The target is a bacterial dTTP/UTP pyrophosphatase, an enzyme that cleaves pyrophosphate from these nucleotides. The site consists of an exposed strand and the helices beside it, and the binder is a 90-residue minibinder.

Target sequence: MNIKNLLMEYDVILASASPRRKELMQLICPSFRVIPADCGEAVPEALSARDVPGYLSYQKCECISQVYQKAVVIGCDTVVTTADGEILGKPKDEEDAKRMLRLLSGRVHTVDTGVSVSHNGHIETFTETTKVWFKELTDEEIDDYVATGEPMDKAGAYGIQGEGTLLVEKIEGDFFNVVGLPVSKLAAKLHEMLD

Starting binder: MKHPIKTKSKKFIDSKGEPVDIEVKEENGEFEFTVRRPDREAKFLITENEDGSLSLIIENPKEYPEEVMMVVMRLVKEIQLEIEEEKKKQ

The two are predicted to dock like this:
Amino acid sequence: MNIKNLLMEYDVILASASPRRKELMQLICPSFRVIPADCGEAVPEALSARDVPGYLSYQKCECISQVYQKAVVIGCDTVVTTADGEILGKPKDEEDAKRMLRLLSGRVHTVDTGVSVSHNGHIETFTETTKVWFKELTDEEIDDYVATGEPMDKAGAYGIQGEGTLLVEKIEGDFFNVVGLPVSKLAAKLHEMLD
Amino acid sequence: MKHPIKTKSKKFIDSKGEPVDIEVKEENGEFEFTVRRPDREAKFLITENEDGSLSLIIENPKEYPEEVMMVVMRLVKEIQLEIEEEKKKQ
Repeated sequence: MNIKNLLMEYDVILASASPRRKELMQLICPSFRVIPADCGEAVPEALSARDVPGYLSYQKCECISQVYQKAVVIGCDTVVTTADGEILGKPKDEEDAKRMLRLLSGRVHTVDTGVSVSHNGHIETFTETTKVWFKELTDEEIDDYVATGEPMDKAGAYGIQGEGTLLVEKIEGDFFNVVGLPVSKLAAKLHEMLD
Repeated sequence: MKHPIKTKSKKFIDSKGEPVDIEVKEENGEFEFTVRRPDREAKFLITENEDGSLSLIIENPKEYPEEVMMVVMRLVKEIQLEIEEEKKKQ
């Protein structure tokens, strides 16, 4: 069954304020509500780095699904993981953004998005991984990019749209995962859960 | 069990004013997309994994911005729907 037709029979909620995720969600679901999850995002200290995005997506999804119990709720969280296994969240300030960009410069990293889907009191979670290669960055390029302000609300201090695309040499995997939502795998998960 | 080769295309003017012609071809479960601009052309393969994810390798992604990839995705979905409809008639 066509995923768009399937989802028309449900009250679908995207638990994210991200404009990019909203735009991507429209590829598979033409009618949905956006209700941002504003729940606490404390991460247990014992949790492994690779499990973090799944955990956070679950928290966001659960928070909204408890209020909207009949809805299909989608929670989402994206982290950038360096070649050495360090998770990079959103930069705290410009110096932190420059530090992150230096860590990524000339190396491969992964963009990991956790996605959780709730239906009828049941939550399923998956994580999508995409490999991204940065070109070698000069200090001037890093300074210029950070000055745009683009890094400050993005994991790893960069986004593939806008000015950040100039930093990237190569991508292997799901391109939309790097943008913020792995829509192809999400559509497959929704089809599995709802059809 | 094999179906005919399927091709979908779309021509548009991108956000920077450059004409773009996108073609997606499906043959035997594999997709290939071609992005044509006035002075250059590039082709890429898309692999559909068992878990429903799509995998591709994009070098120099500044040449294939999000608006181009959105069109590619829509054409892939159109072909997938045509294949599903043909299977239902069997």

Strand 5 of the binder pairs with the target's strand at E169 to G173, while binder helix 1 lies against a hydrophobic patch that includes the target's L27, F175 and F176. All structures and outcomes here are computed predictions, not experimental measurements. Each design is compared with the parent sequence, the best one so far. The binder residues discussed all lie between positions 51 and 88, and any residue outside that range is the target's.

We begin with L56A in strand 5, where leucine makes a backbone hydrogen bond with target G173. The result is likely a far better binder, and it becomes the parent sequence. Alanine keeps that bond and adds no contact of its own. Leucine may fit awkwardly beside the paired strands, although the contacts do not show why.

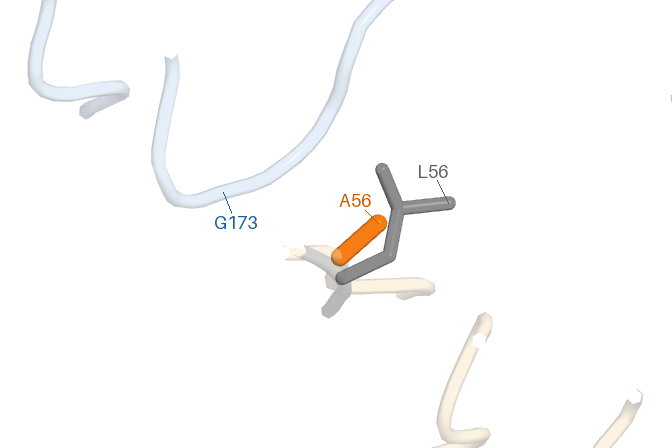
L56A beside target G173, with the old side chain gray, the new one orange and target residues blue. Each close-up shows one of several predicted models, with close polar atoms joined by dashes; only those that persist from model to model count as bonds in the text.

E84K reverses the charge of a helix residue that has no lasting contact with the target. This design is predicted to bind about as tightly as the parent sequence, which stays. Lysine finds no steady partner either, which may be why the reversal matters little.

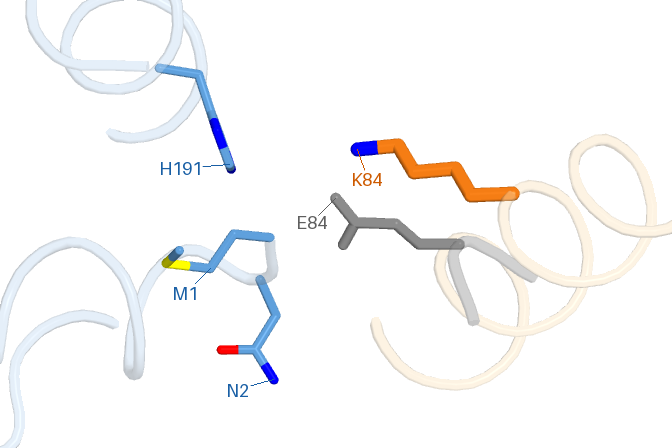
E84K with target M1, N2 and H191.

P61A and E66S come together. The loop proline rests on target V168, while the helix glutamate forms a salt bridge with R20, hydrogen-bonds to Q161 and lies near the like-charged E23. The pair is expected to make the binder stick far less tightly and is dropped. Alanine still meets V168, and serine bonds to the Q161 backbone, but the salt bridge goes, as does packing of binder M69 on F176. Neither mutation can be blamed separately.

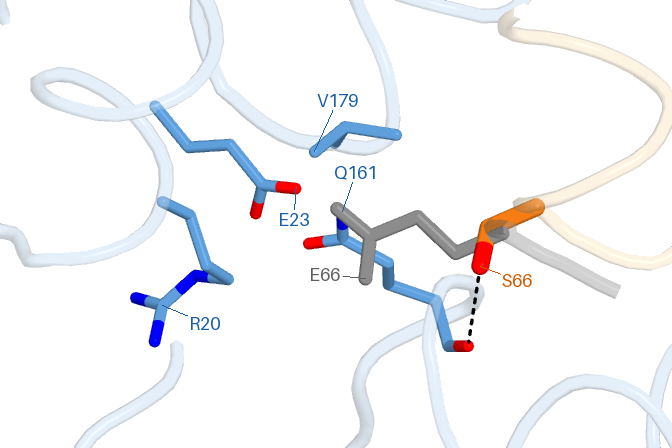
E66S with target R20, E23, Q161 and V179.

I58F changes a strand residue that pairs with the backbone of target I171 and nestles against I171 and F175. Carrying it, the binder is predicted to attach less firmly, so isoleucine stays. Phenylalanine keeps the same partners, but binder S55 loses touch with G173, suggesting that the ring shifts the strand.

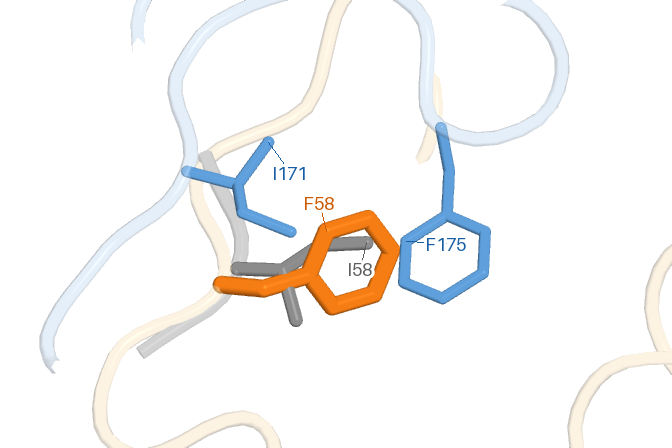
I58F with target I171 and F175.

I58Y alters the same position, together with M70I in the helix, where methionine touches target E23, L27 and F176. Predicted binding is preserved, and the parent sequence stands. Tyrosine retains the strand contacts, while I70 reaches L27 and F176 but not E23. A ring at 58 is therefore tolerable in this combination, and the contacts do not explain the difference from phenylalanine.

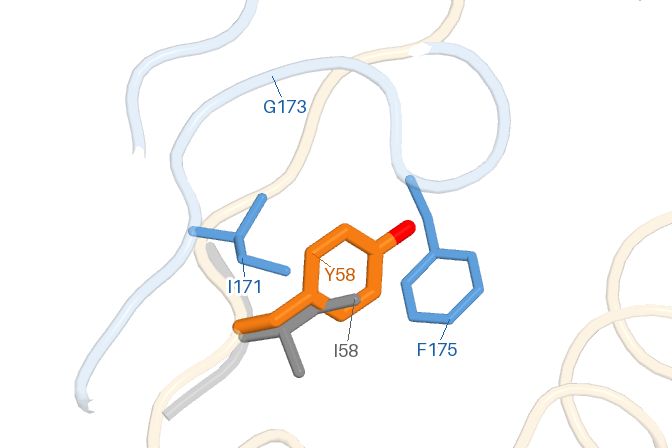
I58Y with target I171, G173 and F175.

L54M replaces a strand leucine lying against target S184. Modelled engagement of the target is essentially unchanged, and the mutation is not kept. Methionine also lies against S184, so either hydrophobic side chain seems to serve.

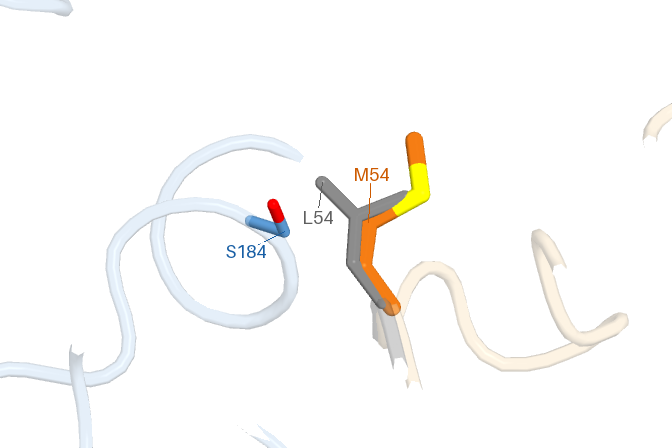
L54M with target S184.

The next design combines S53T, at a strand serine touching target K185, with E84D, at the helix glutamate that lacks a steady partner. It is likely a far poorer binder and is set aside. The prediction cannot place it reliably on the target, so there are no new contacts to interpret or to distinguish the two mutations.

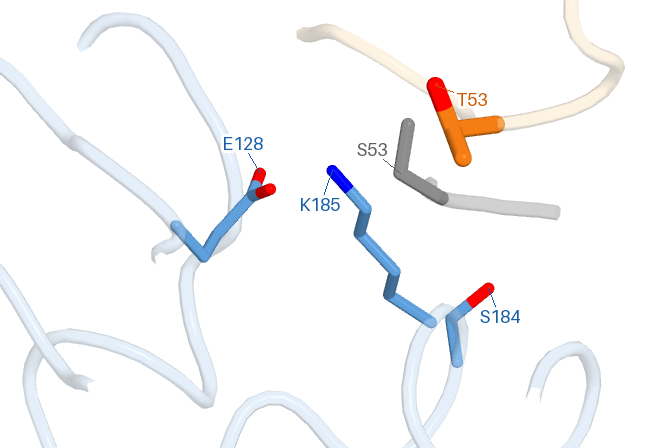
S53T with target E128, S184 and K185.

A56Y puts a large ring where alanine offers only its backbone bond to target G173. The variant is computed to bind about as tightly as the parent sequence, so alanine remains. Tyrosine keeps the bond and spreads over G173, D174, F175 and F176, but binder S55, I57 and M70 each lose packing. Gains and losses may cancel, and size alone cannot explain leucine's poor showing here.

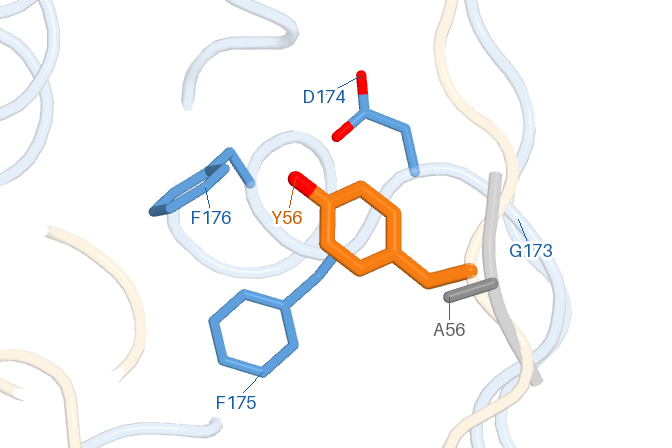
A56Y with target G173, D174, F175 and F176.

M70A shortens the helix side chain that touches target E23, L27 and F176. Put simply, the binder is expected to stick much as before, and the parent sequence is retained. Alanine has no steady contact, but backbone bonds appear between binder G52 and target K185, and between binder L54 and target D174. These may offset the lost packing.

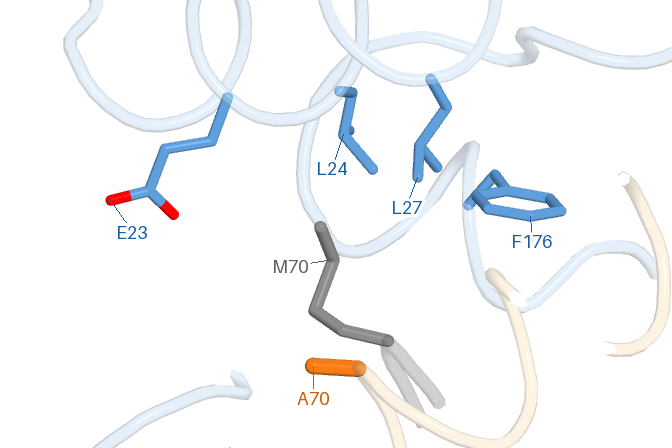
M70A with target E23, L24, L27 and F176.

P61I replaces the loop proline resting on target V168. With it, the binder is predicted to attach more firmly, and this becomes the parent sequence. Isoleucine reaches T165 and I171 as well as V168, so fuller hydrophobic packing is a plausible cause. Elsewhere, binder G52 and L54 gain backbone bonds to the target, while N60 loses its bond to E169.

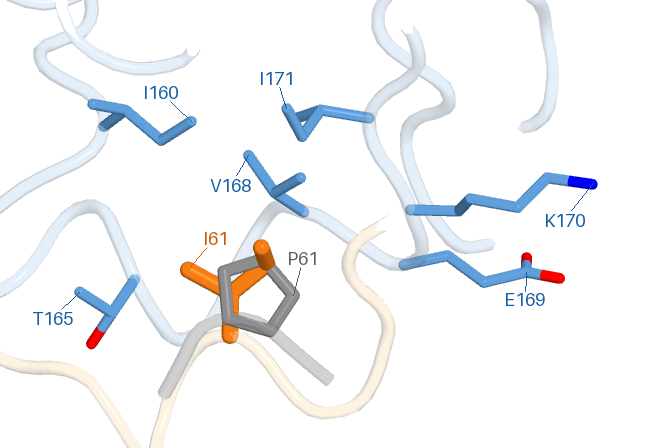
P61I with target I160, T165, V168 and I171 among the residues drawn.

A56M comes with E84S. Alanine has its backbone bond to target G173, and in the current parent sequence E84 touches N2 and hydrogen-bonds to H191 and the I3 backbone. Computed binding is preserved, and neither mutation is adopted. Methionine keeps the strand bond and adds packing on F175 and F176, while serine loses the glutamate's contacts. The effects may balance, or both may be small.

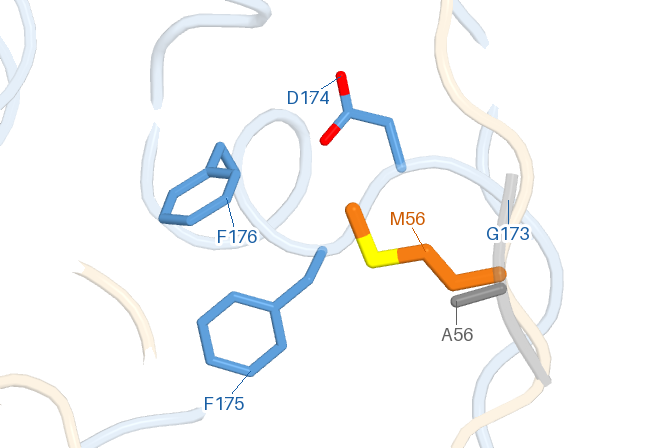
A56M with target G173, D174, F175 and F176.

K88I, near the end of the helix, replaces a lysine that touches target M1 and forms a salt bridge with D195. Predicted engagement stays about level, and lysine is kept. Isoleucine still touches M1, suggesting that this peripheral salt bridge contributes little.

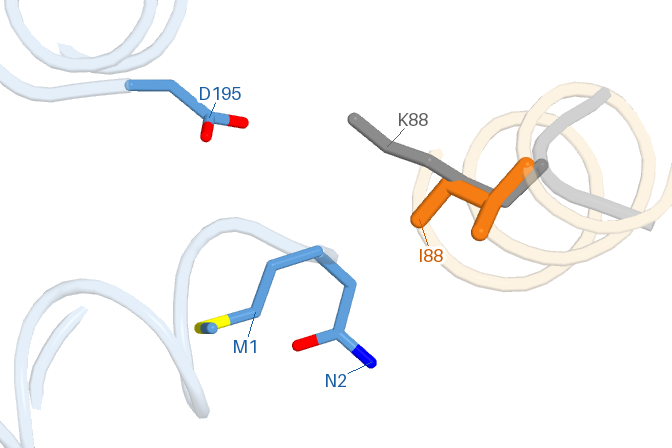
K88I with target M1, N2 and D195.

S53D puts a negative charge in place of the serine against target K185. This is likely a far poorer binder, and it is discarded. Aspartate only grazes K185, and binder D51 loses its salt bridge to that lysine. An acid beside a lysine may look attractive, but here it seems to disturb an existing pairing, perhaps with repulsion from target E128.

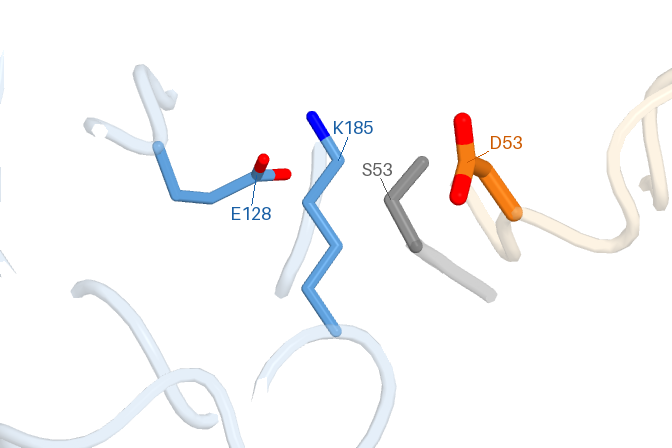
S53D with target E128 and K185.

A56I and I57T change neighbours in the strand, where A56 bonds to target G173 and I57 lies across K170 and E172. The variant is predicted to bind far less tightly and is not carried forward. The backbone bond at 56 survives, but threonine only brushes K170, I171 and E172. Lost packing at 57 could be responsible, as could a branched aliphatic side chain at 56, recalling leucine.

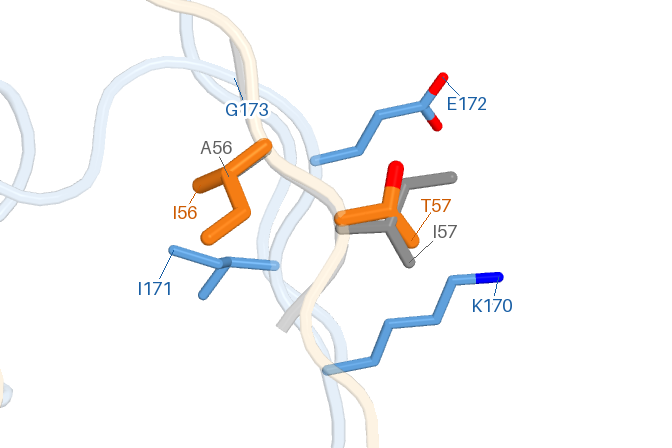
A56I and I57T with target K170, I171, E172 and G173.

S53T now appears alone, adding a methyl group to the serine against target K185. It is expected to make the binder stick far less tightly, so serine stays. Threonine still touches K185, but binder D51 loses its salt bridge and G52 its backbone bond to that residue. Both replacements at 53 thus disrupt the D51 pairing, suggesting there is little room for more than serine.

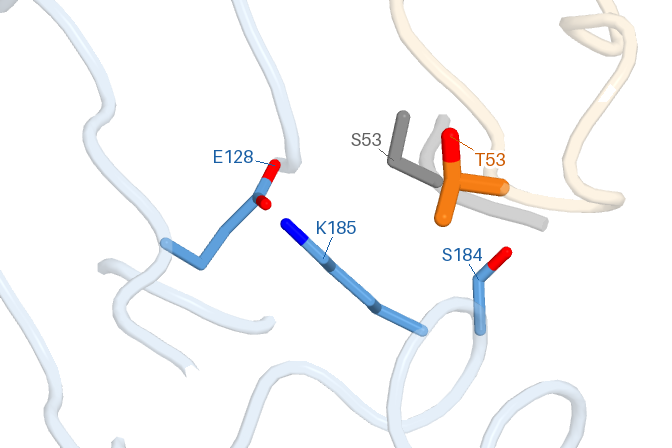
S53T with target E128, S184 and K185.

E66L and K77M remove charges from the helix. E66 pairs with target R20, touches Q161 and sits near E23, while K77 rests on I28. Carrying both, the binder is predicted to attach more firmly, and this becomes the parent sequence. Leucine packs against Q161, F176 and V179, whereas methionine only skims I3, L27 and I28. Hydrophobic packing and relief of repulsion from E23 may outweigh the lost salt bridge, though neither mutation is tested alone.

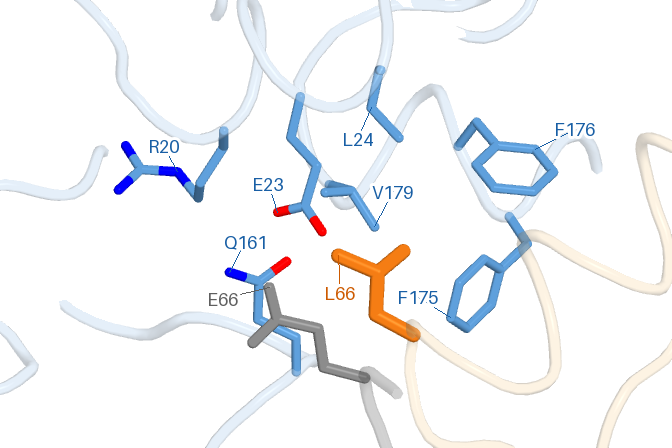
E66L with target R20, E23, Q161, F176 and V179 among the residues drawn.

S55Q and I58R alter the strand, where serine touches target G173 and isoleucine sits against I171 and F175. Predicted binding is severely impaired, and the parent sequence stands. No reliable bound arrangement emerges. Burying arginine's charge among hydrophobic residues could be costly, but glutamine may also contribute.

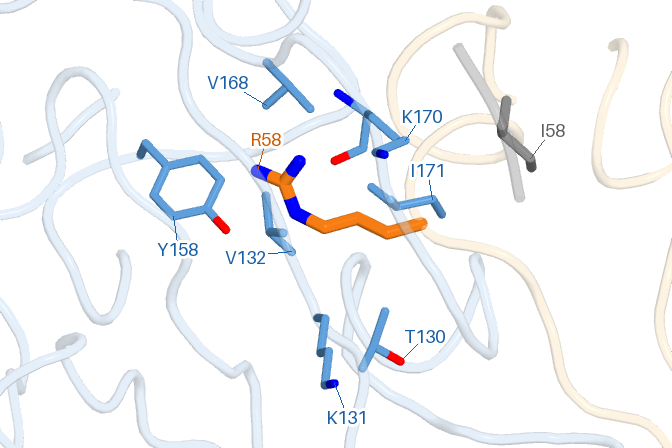
I58R, laid onto the parent sequence's pose, with target residues including V132, Y158, V168 and I171.

The best design overall carries L56A, P61I, E66L and K77M. It is predicted to bind far better than the start, and its interface is modelled with confidence.

Final binder: MKHPIKTKSKKFIDSKGEPVDIEVKEENGEFEFTVRRPDREAKFLITENEDGSLSAIIENIKEYPLEVMMVVMRLVMEIQLEIEEEKKKQ

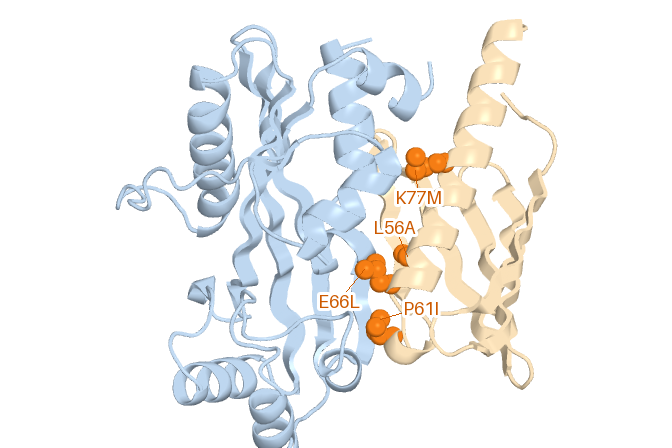
The final complex, with the target pale blue, the binder pale orange and side chains that differ from the start as orange spheres.

For this target, the predictions favor a binder strand whose backbone pairs with G173 and I171 through positions 56 and 58. Alanine suffices at 56, where tyrosine and methionine also appear tolerable. Isoleucine suits 57, across target K170 and E172, and 58, against I171 and F175. At one end of the strand, the predictions favor a small serine at 53, with D51 paired to target K185. At the other, they favor isoleucine at 61, reaching T165, V168 and I171.

On the helix, the favored design covers the target's L27, F175, F176 and V179 with hydrophobic side chains at 66, 69 and 73, although leucine at 66 is supported only together with methionine at 77, and 69 and 73 are never varied. Positions 70, 84 and 88 seem more forgiving. The predictions argue against leucine at 56, aspartate or threonine at 53, and phenylalanine at 58. They also disfavor P61A with E66S, A56I with I57T, and S55Q with I58R, each judged only as a pair.